# A minibinder at the strands and loops of a bacterial VOC family protein

The target was a bacterial protein of the VOC family, possibly a single domain of it: MRRRYDHIDLRAPRLAEVTPFYEQLLPALGFARDVRVEGWLQFEAGDGDITEFFGVTESPGHVANENRIAFWAESMAEVDRLAEVARRAGARNIEGPMPYEPGYYAVFFEDPCGNRLEVCHRIKV

The starting design was a 77-residue minibinder: MILTYEKGGYDVVAEPFEEDGEPWVRVTILAPESEEDTPDVSHKYALAGNSALRSYRKDNNIKRKDVKVEMKVKKVQ

Folding the sequences together gives this model.
Amino acid sequence: MRRRYDHIDLRAPRLAEVTPFYEQLLPALGFARDVRVEGWLQFEAGDGDITEFFGVTESPGHVANENRIAFWAESMAEVDRLAEVARRAGARNIEGPMPYEPGYYAVFFEDPCGNRLEVCHRIKV
Amino acid sequence: MILTYEKGGYDVVAEPFEEDGEPWVRVTILAPESEEDTPDVSHKYALAGNSALRSYRKDNNIKRKDVKVEMKVKKVQ
Repeated sequence: MRRRYDHIDLRAPRLAEVTPFYEQLLPALGFARDVRVEGWLQFEAGDGDITEFFGVTESPGHVANENRIAFWAESMAEVDRLAEVARRAGARNIEGPMPYEPGYYAVFFEDPCGNRLEVCHRIKV
Repeated sequence: MILTYEKGGYDVVAEPFEEDGEPWVRVTILAPESEEDTPDVSHKYALAGNSALRSYRKDNNIKRKDVKVEMKVKKVQ
């Protein structure tokens, strides 16, 4: 299998403000907290000898921008479930979930510091 | 077995250990004492540590779930 991405290194101005959010959201997306780390957050996904990670690093000068990370979900029902996980975890500015066009069902939201995120189910129609 | 890697300009030590009857590996990024802990440096530590971890798993034919991982930075002279 050819990999396209190895990891995400997301910034937050104060790690403590986003930690409870990512501790709830990322495992629900399949990024397990299997690594005990001092000084940053790290969640791993993958199988066998292939590993992806999602990391969150503190950067006091970080200001959220228009960049968006979209996670793929296996079904519309999974988007609904993950939207509720995000809501309970403290997501801001939640929009959807709803069908935005044929074959595209999504929810948009922000983490507690304003980083733009998305969960979607997309199929070719 | 303890293995040492050179990743991203750092020596990284991978050391197996056991905790509560479970196998672990401790991955320690060796960083100069003079190096400040800035966001850019923390990112470099994460990259070095994860690169060494991947090499360690390959060298020992270990899959992700076979060992638990502890990752840390140690300042060295």

All structures and binding changes described here are computational predictions, not experimental observations.

The binder laid its helix across the target's strands, near target residues His7, Asp9, Arg11, Gln42 and Phe53. Its fourth strand made backbone hydrogen bonds with the target loop carrying Arg36, and both helix and strand touched the target's Trp40. Each round altered the template, meaning the best design so far.

## The binder's loop, sheet and helix

Round 1 combined Arg64→Asp and Glu70→Leu. The binder's loop residue Arg64 had formed a salt bridge with target Asp34, leaned on Glu44 and hydrogen-bonded to the Gly46 backbone. Glu70, on its fourth strand, had paired with target Arg36. The variant was predicted to bind more loosely than the template, and it could not be placed reliably. Putting an acid among acids and removing an arginine's partner could both have hurt, but their effects could not be separated.

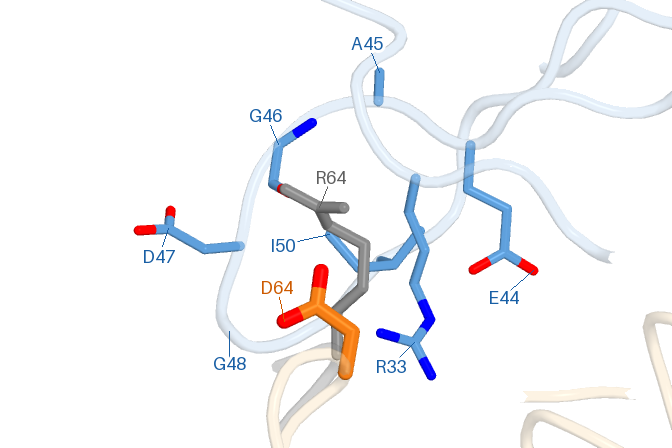
Arg64→Asp near target Arg33, Glu44 and Gly46, with the old side chain gray, the new one orange and the target's residues blue. Throughout, dashed lines are the polar contacts of just the one model drawn; the text goes by what most predictions agree on, which may be fewer bonds.

Round 2 tried Val27→Leu on the binder's third strand, where valine had no lasting contact with the target. Predicted affinity did not depart from the template's. Leucine also stayed clear of the target, and the change was not kept.

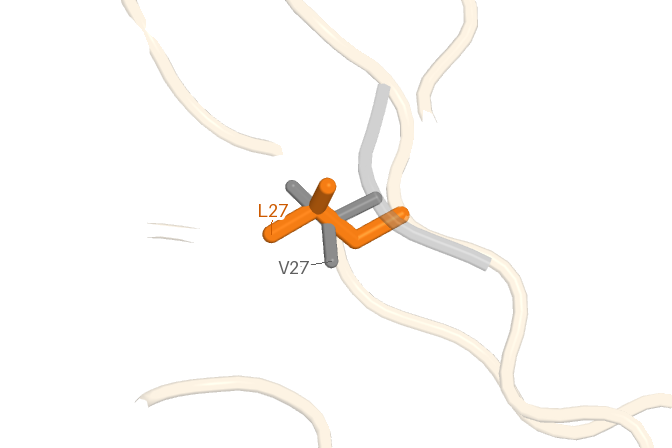
Val27→Leu, with no target residue near enough to be drawn.

Round 3 evaluated Leu47→Arg, replacing a helix residue that rested against target His7. The computed effect was neutral. Arginine found no stable partner, while the binder's His43 gained contact with target Arg11 and its Pro39 left target Ser59. The leucine contact seemed dispensable, though the template retained it.

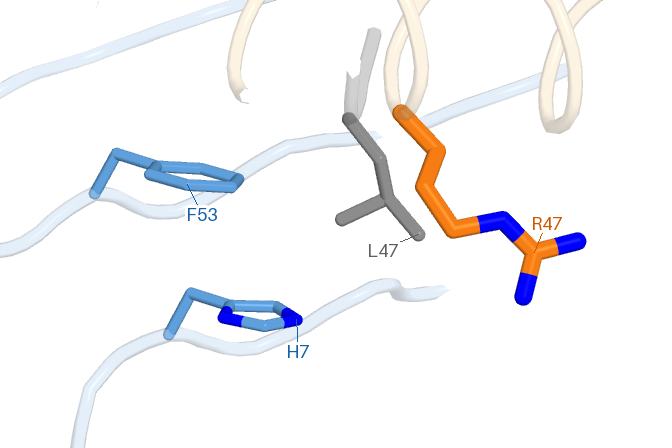
Leu47→Arg beside target His7 and Phe53.

## Near the target's Trp40 and Asp6

Round 4 made the change Ala46→Phe, where the helix's small methyl group met target Trp40. The resulting design was expected to be a far looser binder, and no dependable bound arrangement emerged. An aromatic ring probably needed more room than the helix had there.

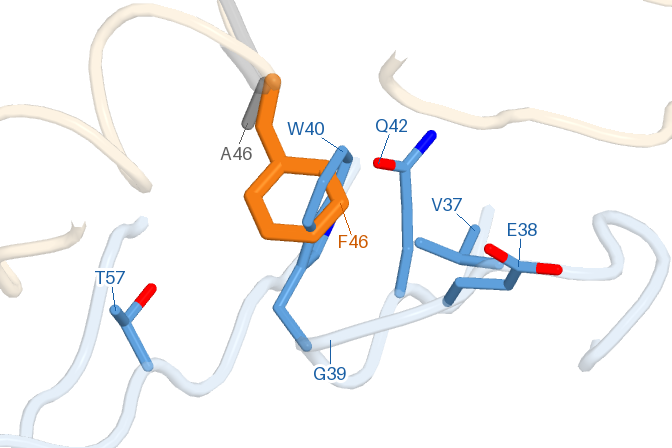
Ala46→Phe, laid onto the earlier design's pose, near target Val37, Trp40 and Gln42.

Round 5 introduced Met71→Glu on the fourth strand. Methionine had nestled against target Val35, Val37 and Trp40, with its backbone hydrogen-bonded to Arg36 and Glu38. Predicted affinity declined steeply, and the binder's position became uncertain. Burying a carboxylate among nonpolar groups costs it its water, a likely source of the penalty.

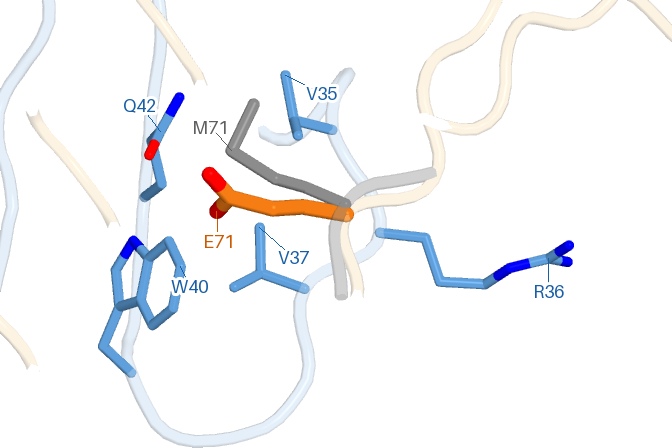
Met71→Glu, overlaid on the earlier design's pose, beside target Val35, Val37 and Trp40.

Round 6 tested Arg54→Ala, at a helix position that formed a salt bridge with target Asp6. The prediction was neutral, so the template stood. Alanine did not reach the target. Elsewhere, the binder's His43 engaged target Arg11 and its Pro39 met target Pro60, while its Arg64 lost the bond to target Gly46. The salt bridge was apparently worth little, or these shifts made up for it.

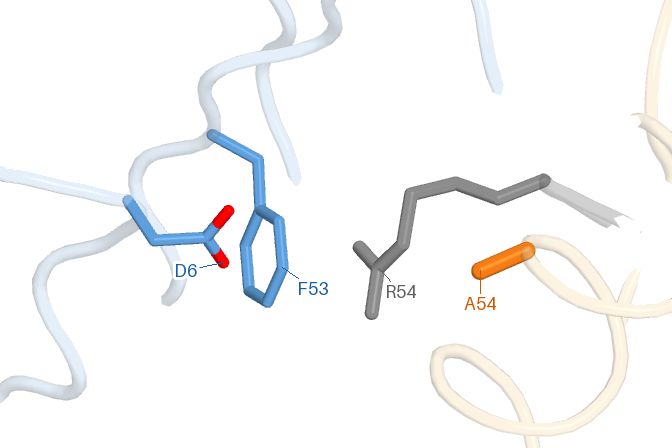
Arg54→Ala near target Asp6 and Phe53.

Round 7 examined Met71→Pro, again replacing the residue that joined nonpolar contact with backbone pairing. This variant was modelled as binding far more loosely, with no trustworthy placement. Proline lacks both methionine's reach and a backbone NH, so it probably disturbed side-chain fit and strand pairing together.

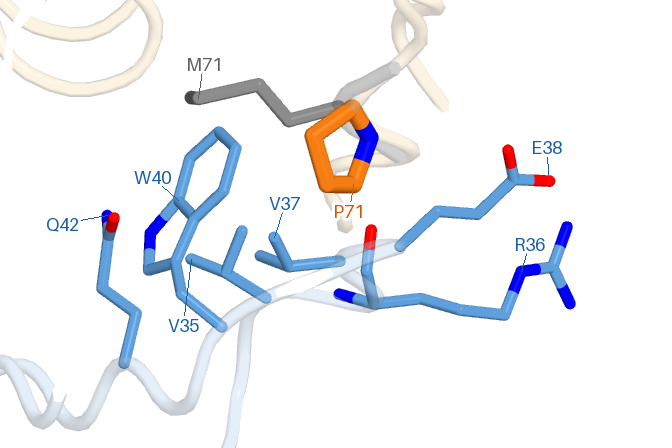
Met71→Pro, superimposed on the earlier design's pose, near target Val35, Arg36, Val37 and Trp40.

## The face of the helix

Round 8 brought Ser42→Ile to a helix position that only grazed target Thr57. Predicted affinity improved, and the variant became the template. Isoleucine lay against both Thr57 and Trp40 of the target. Its larger, nonpolar side chain probably covered surface that serine had left exposed.

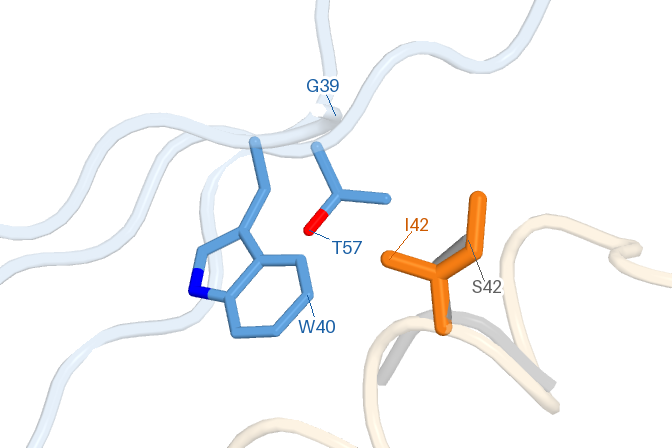
Ser42→Ile beside target Trp40 and Thr57.

Round 9 evaluated Arg54→Lys. In the current template, this arginine no longer held any steady partner on the target. The computed effect was neutral, and arginine stayed. Lysine merely brushed target Thr51, which, together with the alanine result, suggested an undemanding position.

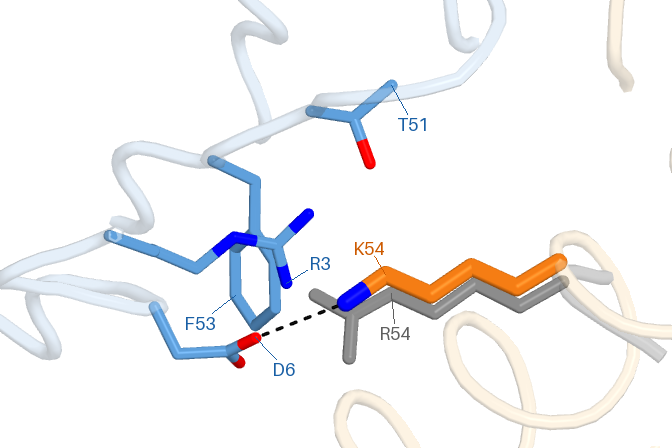
Lys in place of binder Arg54, near target Arg3, Asp6, Thr51 and Phe53.

Round 10 tried Asn50→Thr, where the helix hydrogen-bonded to target Gln42 and touched Phe53. The design was predicted to bind more tightly and became the template. Threonine kept both interactions, and new ones appeared from binder Arg54 to the target's Thr51 backbone, binder Arg64 to target Glu44, and binder Met71 to target Gln42. A compact side chain offering both hydroxyl and methyl may have let the surfaces settle closer.

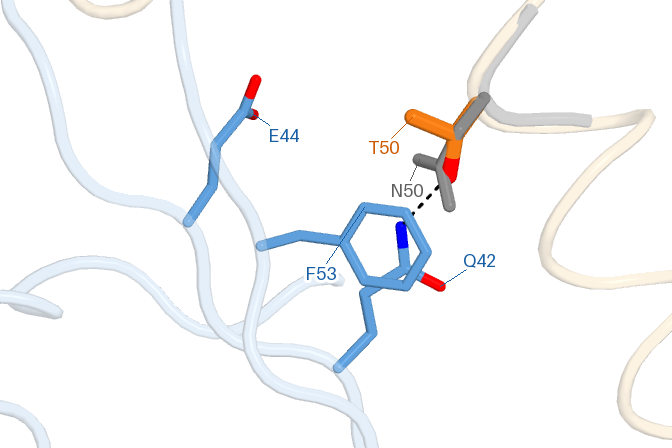
Asn50→Thr near target Gln42, Glu44 and Phe53.

## The binder's sheet and the target's Arg36 loop

Round 11 introduced Glu70→Trp at the fourth strand's salt bridge with target Arg36. Predicted affinity declined. Tryptophan lay against target Arg36 and Glu38, but the binder's Glu19 also lost its bridge to Arg36, and its Met71 left target Gln42. The added surface apparently could not replace the charge pairing.

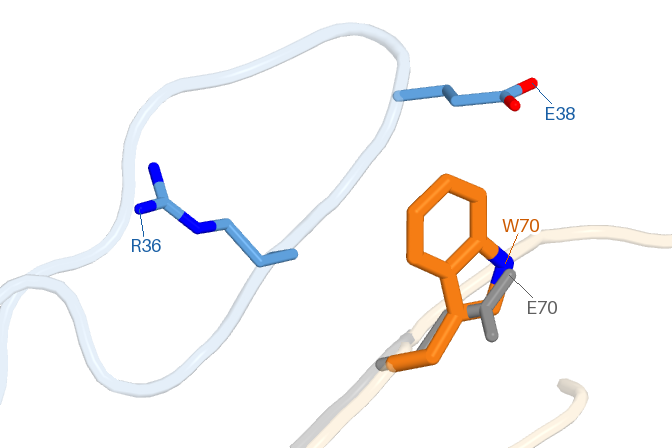
Glu70→Trp beside target Arg36 and Glu38.

Round 12 tested Glu19→Arg on the second strand, the other acid paired with target Arg36. The prediction was unfavorable. The new arginine found no lasting partner, the binder's Glu70 lost its own bridge, and Met71 again parted from target Gln42. Since changing either glutamate undid both bridges, the two seemed to hold Arg36 jointly.

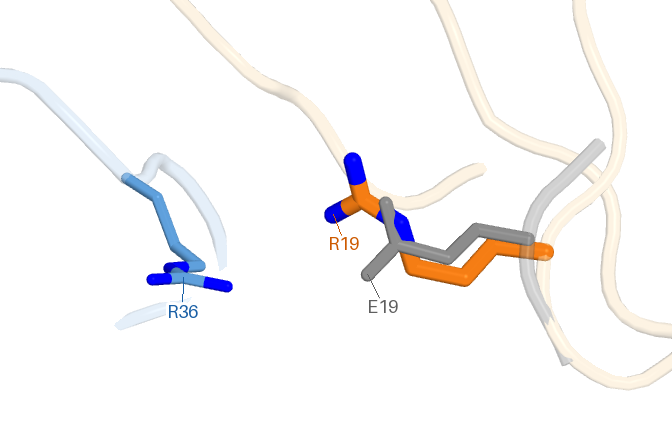
Glu19→Arg near target Arg36.

Round 13 examined Met71→Gln. Methionine now touched target Val35, Val37, Trp40 and Gln42, and its backbone paired with Arg36. The variant was expected to be a looser binder. Glutamine preserved these contacts except the one with Gln42, so similar length was evidently insufficient. As with glutamate, a polar tip probably suited this nonpolar patch poorly, although the uncharged amide cost less.

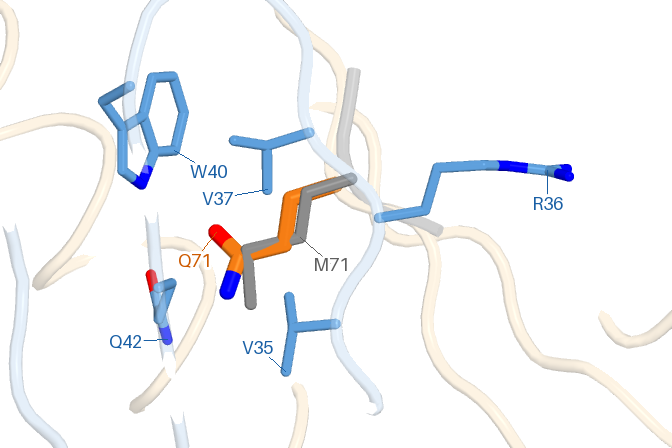
Met71→Gln among target Val35, Val37, Trp40 and Gln42.

Round 14 returned to Val27→Leu, on a template now carrying Ile42 and Thr50, in which valine still made no steady target contact. Predicted affinity improved, and leucine was carried forward. It too stayed off the target, although the binder's Glu70 gained close contact with target Arg36. The contacts did not really explain the gain. An indirect effect through the binder's fold was possible, and the earlier neutral result suggested that background mattered.

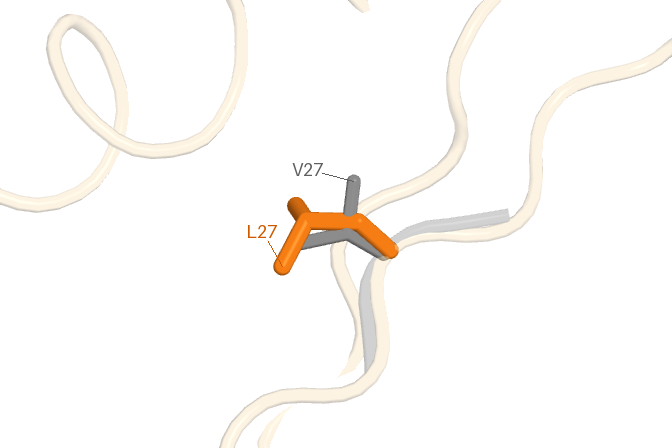
Val27→Leu, with no target residue within drawing distance.

## The helix and its neighboring loop and strands

Round 15 combined Glu35→Val and Arg57→Leu. The binder's loop residue Glu35 had no lasting target contact, while its helix residue Arg57 paired with target Glu44 but sat near the like charge of target Arg33. The prediction was favorable, and both changes entered the template. Neither new side chain held the target. Instead, the binder's Arg64 formed a salt bridge with target Glu44 and hydrogen bonds to the backbones of Asp34 and Gly48. Removing Arg57 may have eased repulsion and freed Glu44, but neither change was tested alone.

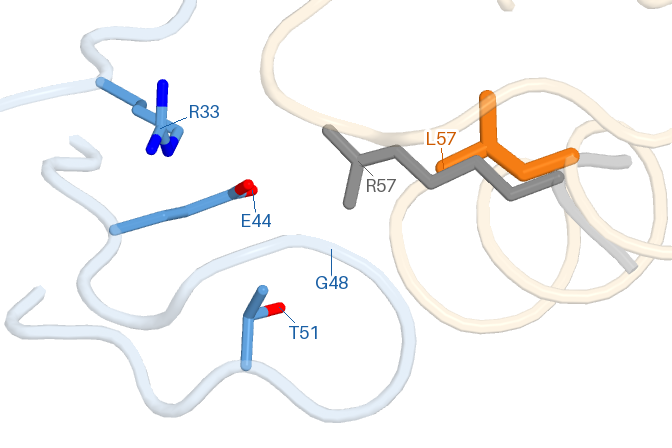
Arg57→Leu near target Arg33, Glu44, Gly48 and Thr51.

Round 16 paired Ala46→Pro with Glu70→Met. The binder's alanine had touched target Trp40, and its glutamate had both leaned on and paired with target Arg36. The design was modelled as a far looser binder and could not be positioned reliably. Proline tends to break a helix and methionine cannot form a salt bridge, so either or both could have been responsible.

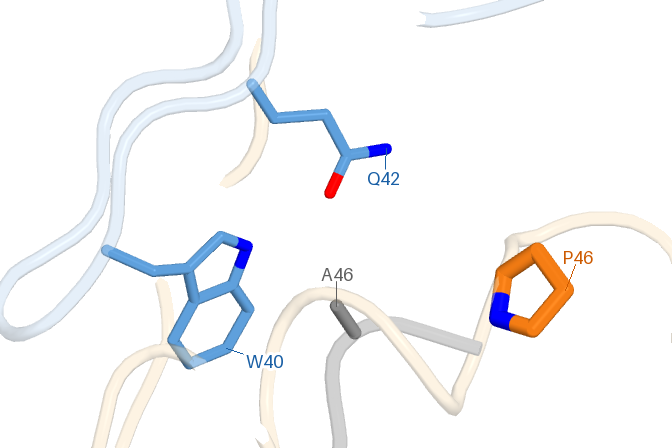
Ala46→Pro, laid onto the earlier design's pose, near target Trp40 and Gln42.

Round 17 tried Ala46→Lys at the same helix contact with target Trp40. Predicted affinity declined. Yet lysine formed a salt bridge with target Asp9, hydrogen-bonded to Thr57 and touched Trp40 and Phe53, while the binder's Met71 regained target Gln42. These extra contacts did not account for the result. Crowding and partial burial of a charge may have outweighed them, with flexible lysine fitting more easily than phenylalanine had.

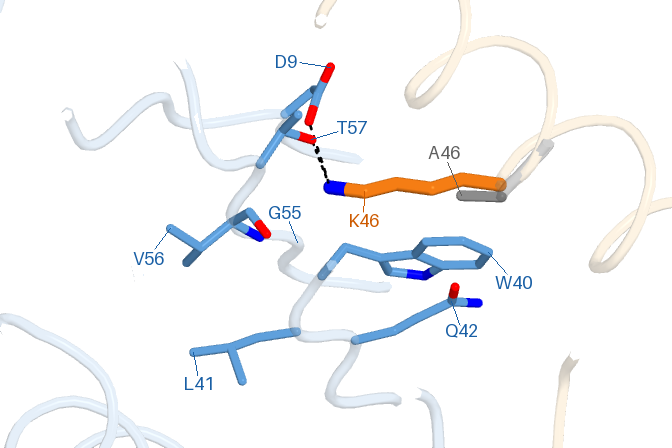
Ala46→Lys among target Asp9, Trp40, Gln42 and Thr57.

Round 18 evaluated Trp24→Gln on the third strand, where the indole ring lay against target Arg36. The computed effect was unfavorable, so tryptophan stayed. Glutamine hydrogen-bonded to Arg36, while the binder's Arg64 lost its backbone bond with target Gly48. A broad aromatic face probably supported the arginine better than an amide exposed to water.

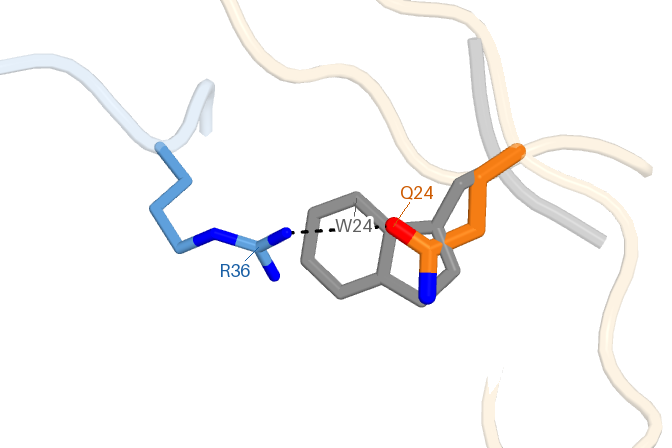
Trp24→Gln beside target Arg36.

## What the target wants

The best design carried Val27→Leu, Glu35→Val, Ser42→Ile, Asn50→Thr and Arg57→Leu. It was predicted to bind far better than the start, with a confidently modelled interface.

Its sequence was: MILTYEKGGYDVVAEPFEEDGEPWVRLTILAPESVEDTPDVIHKYALAGTSALRSYLKDNNIKRKDVKVEMKVKKVQ

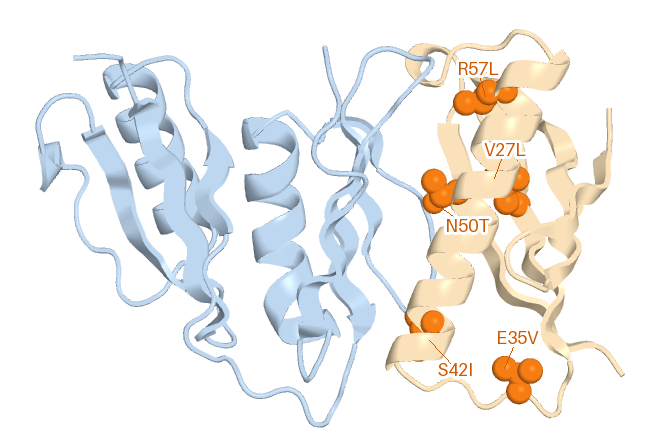
The whole final complex, with the target pale blue, the binder pale orange and side chains that differ from the start as orange spheres.

The predictions favored a close nonpolar fit around the target's Val35, Val37 and Trp40. On the binder, that meant methionine at 71 on a strand free to pair its backbone, isoleucine at 42 and a small alanine at 46. Threonine at 50 suited target Gln42 and Phe53, while target Arg36 was best served by the binder's Glu19 and Glu70 together with the ring of Trp24.

The preferred design also had Arg64 facing target Glu44, uncharged residues at 35 and 57, and leucine at 27, though the support for these came from paired changes or depended on background. Binder positions 47 and 54 tolerated the substitutions tried. The predictions argued against bulk at 46, a polar side chain or proline at 71, and removing either acid or the aromatic ring beside target Arg36, even when the replacement made contacts of its own.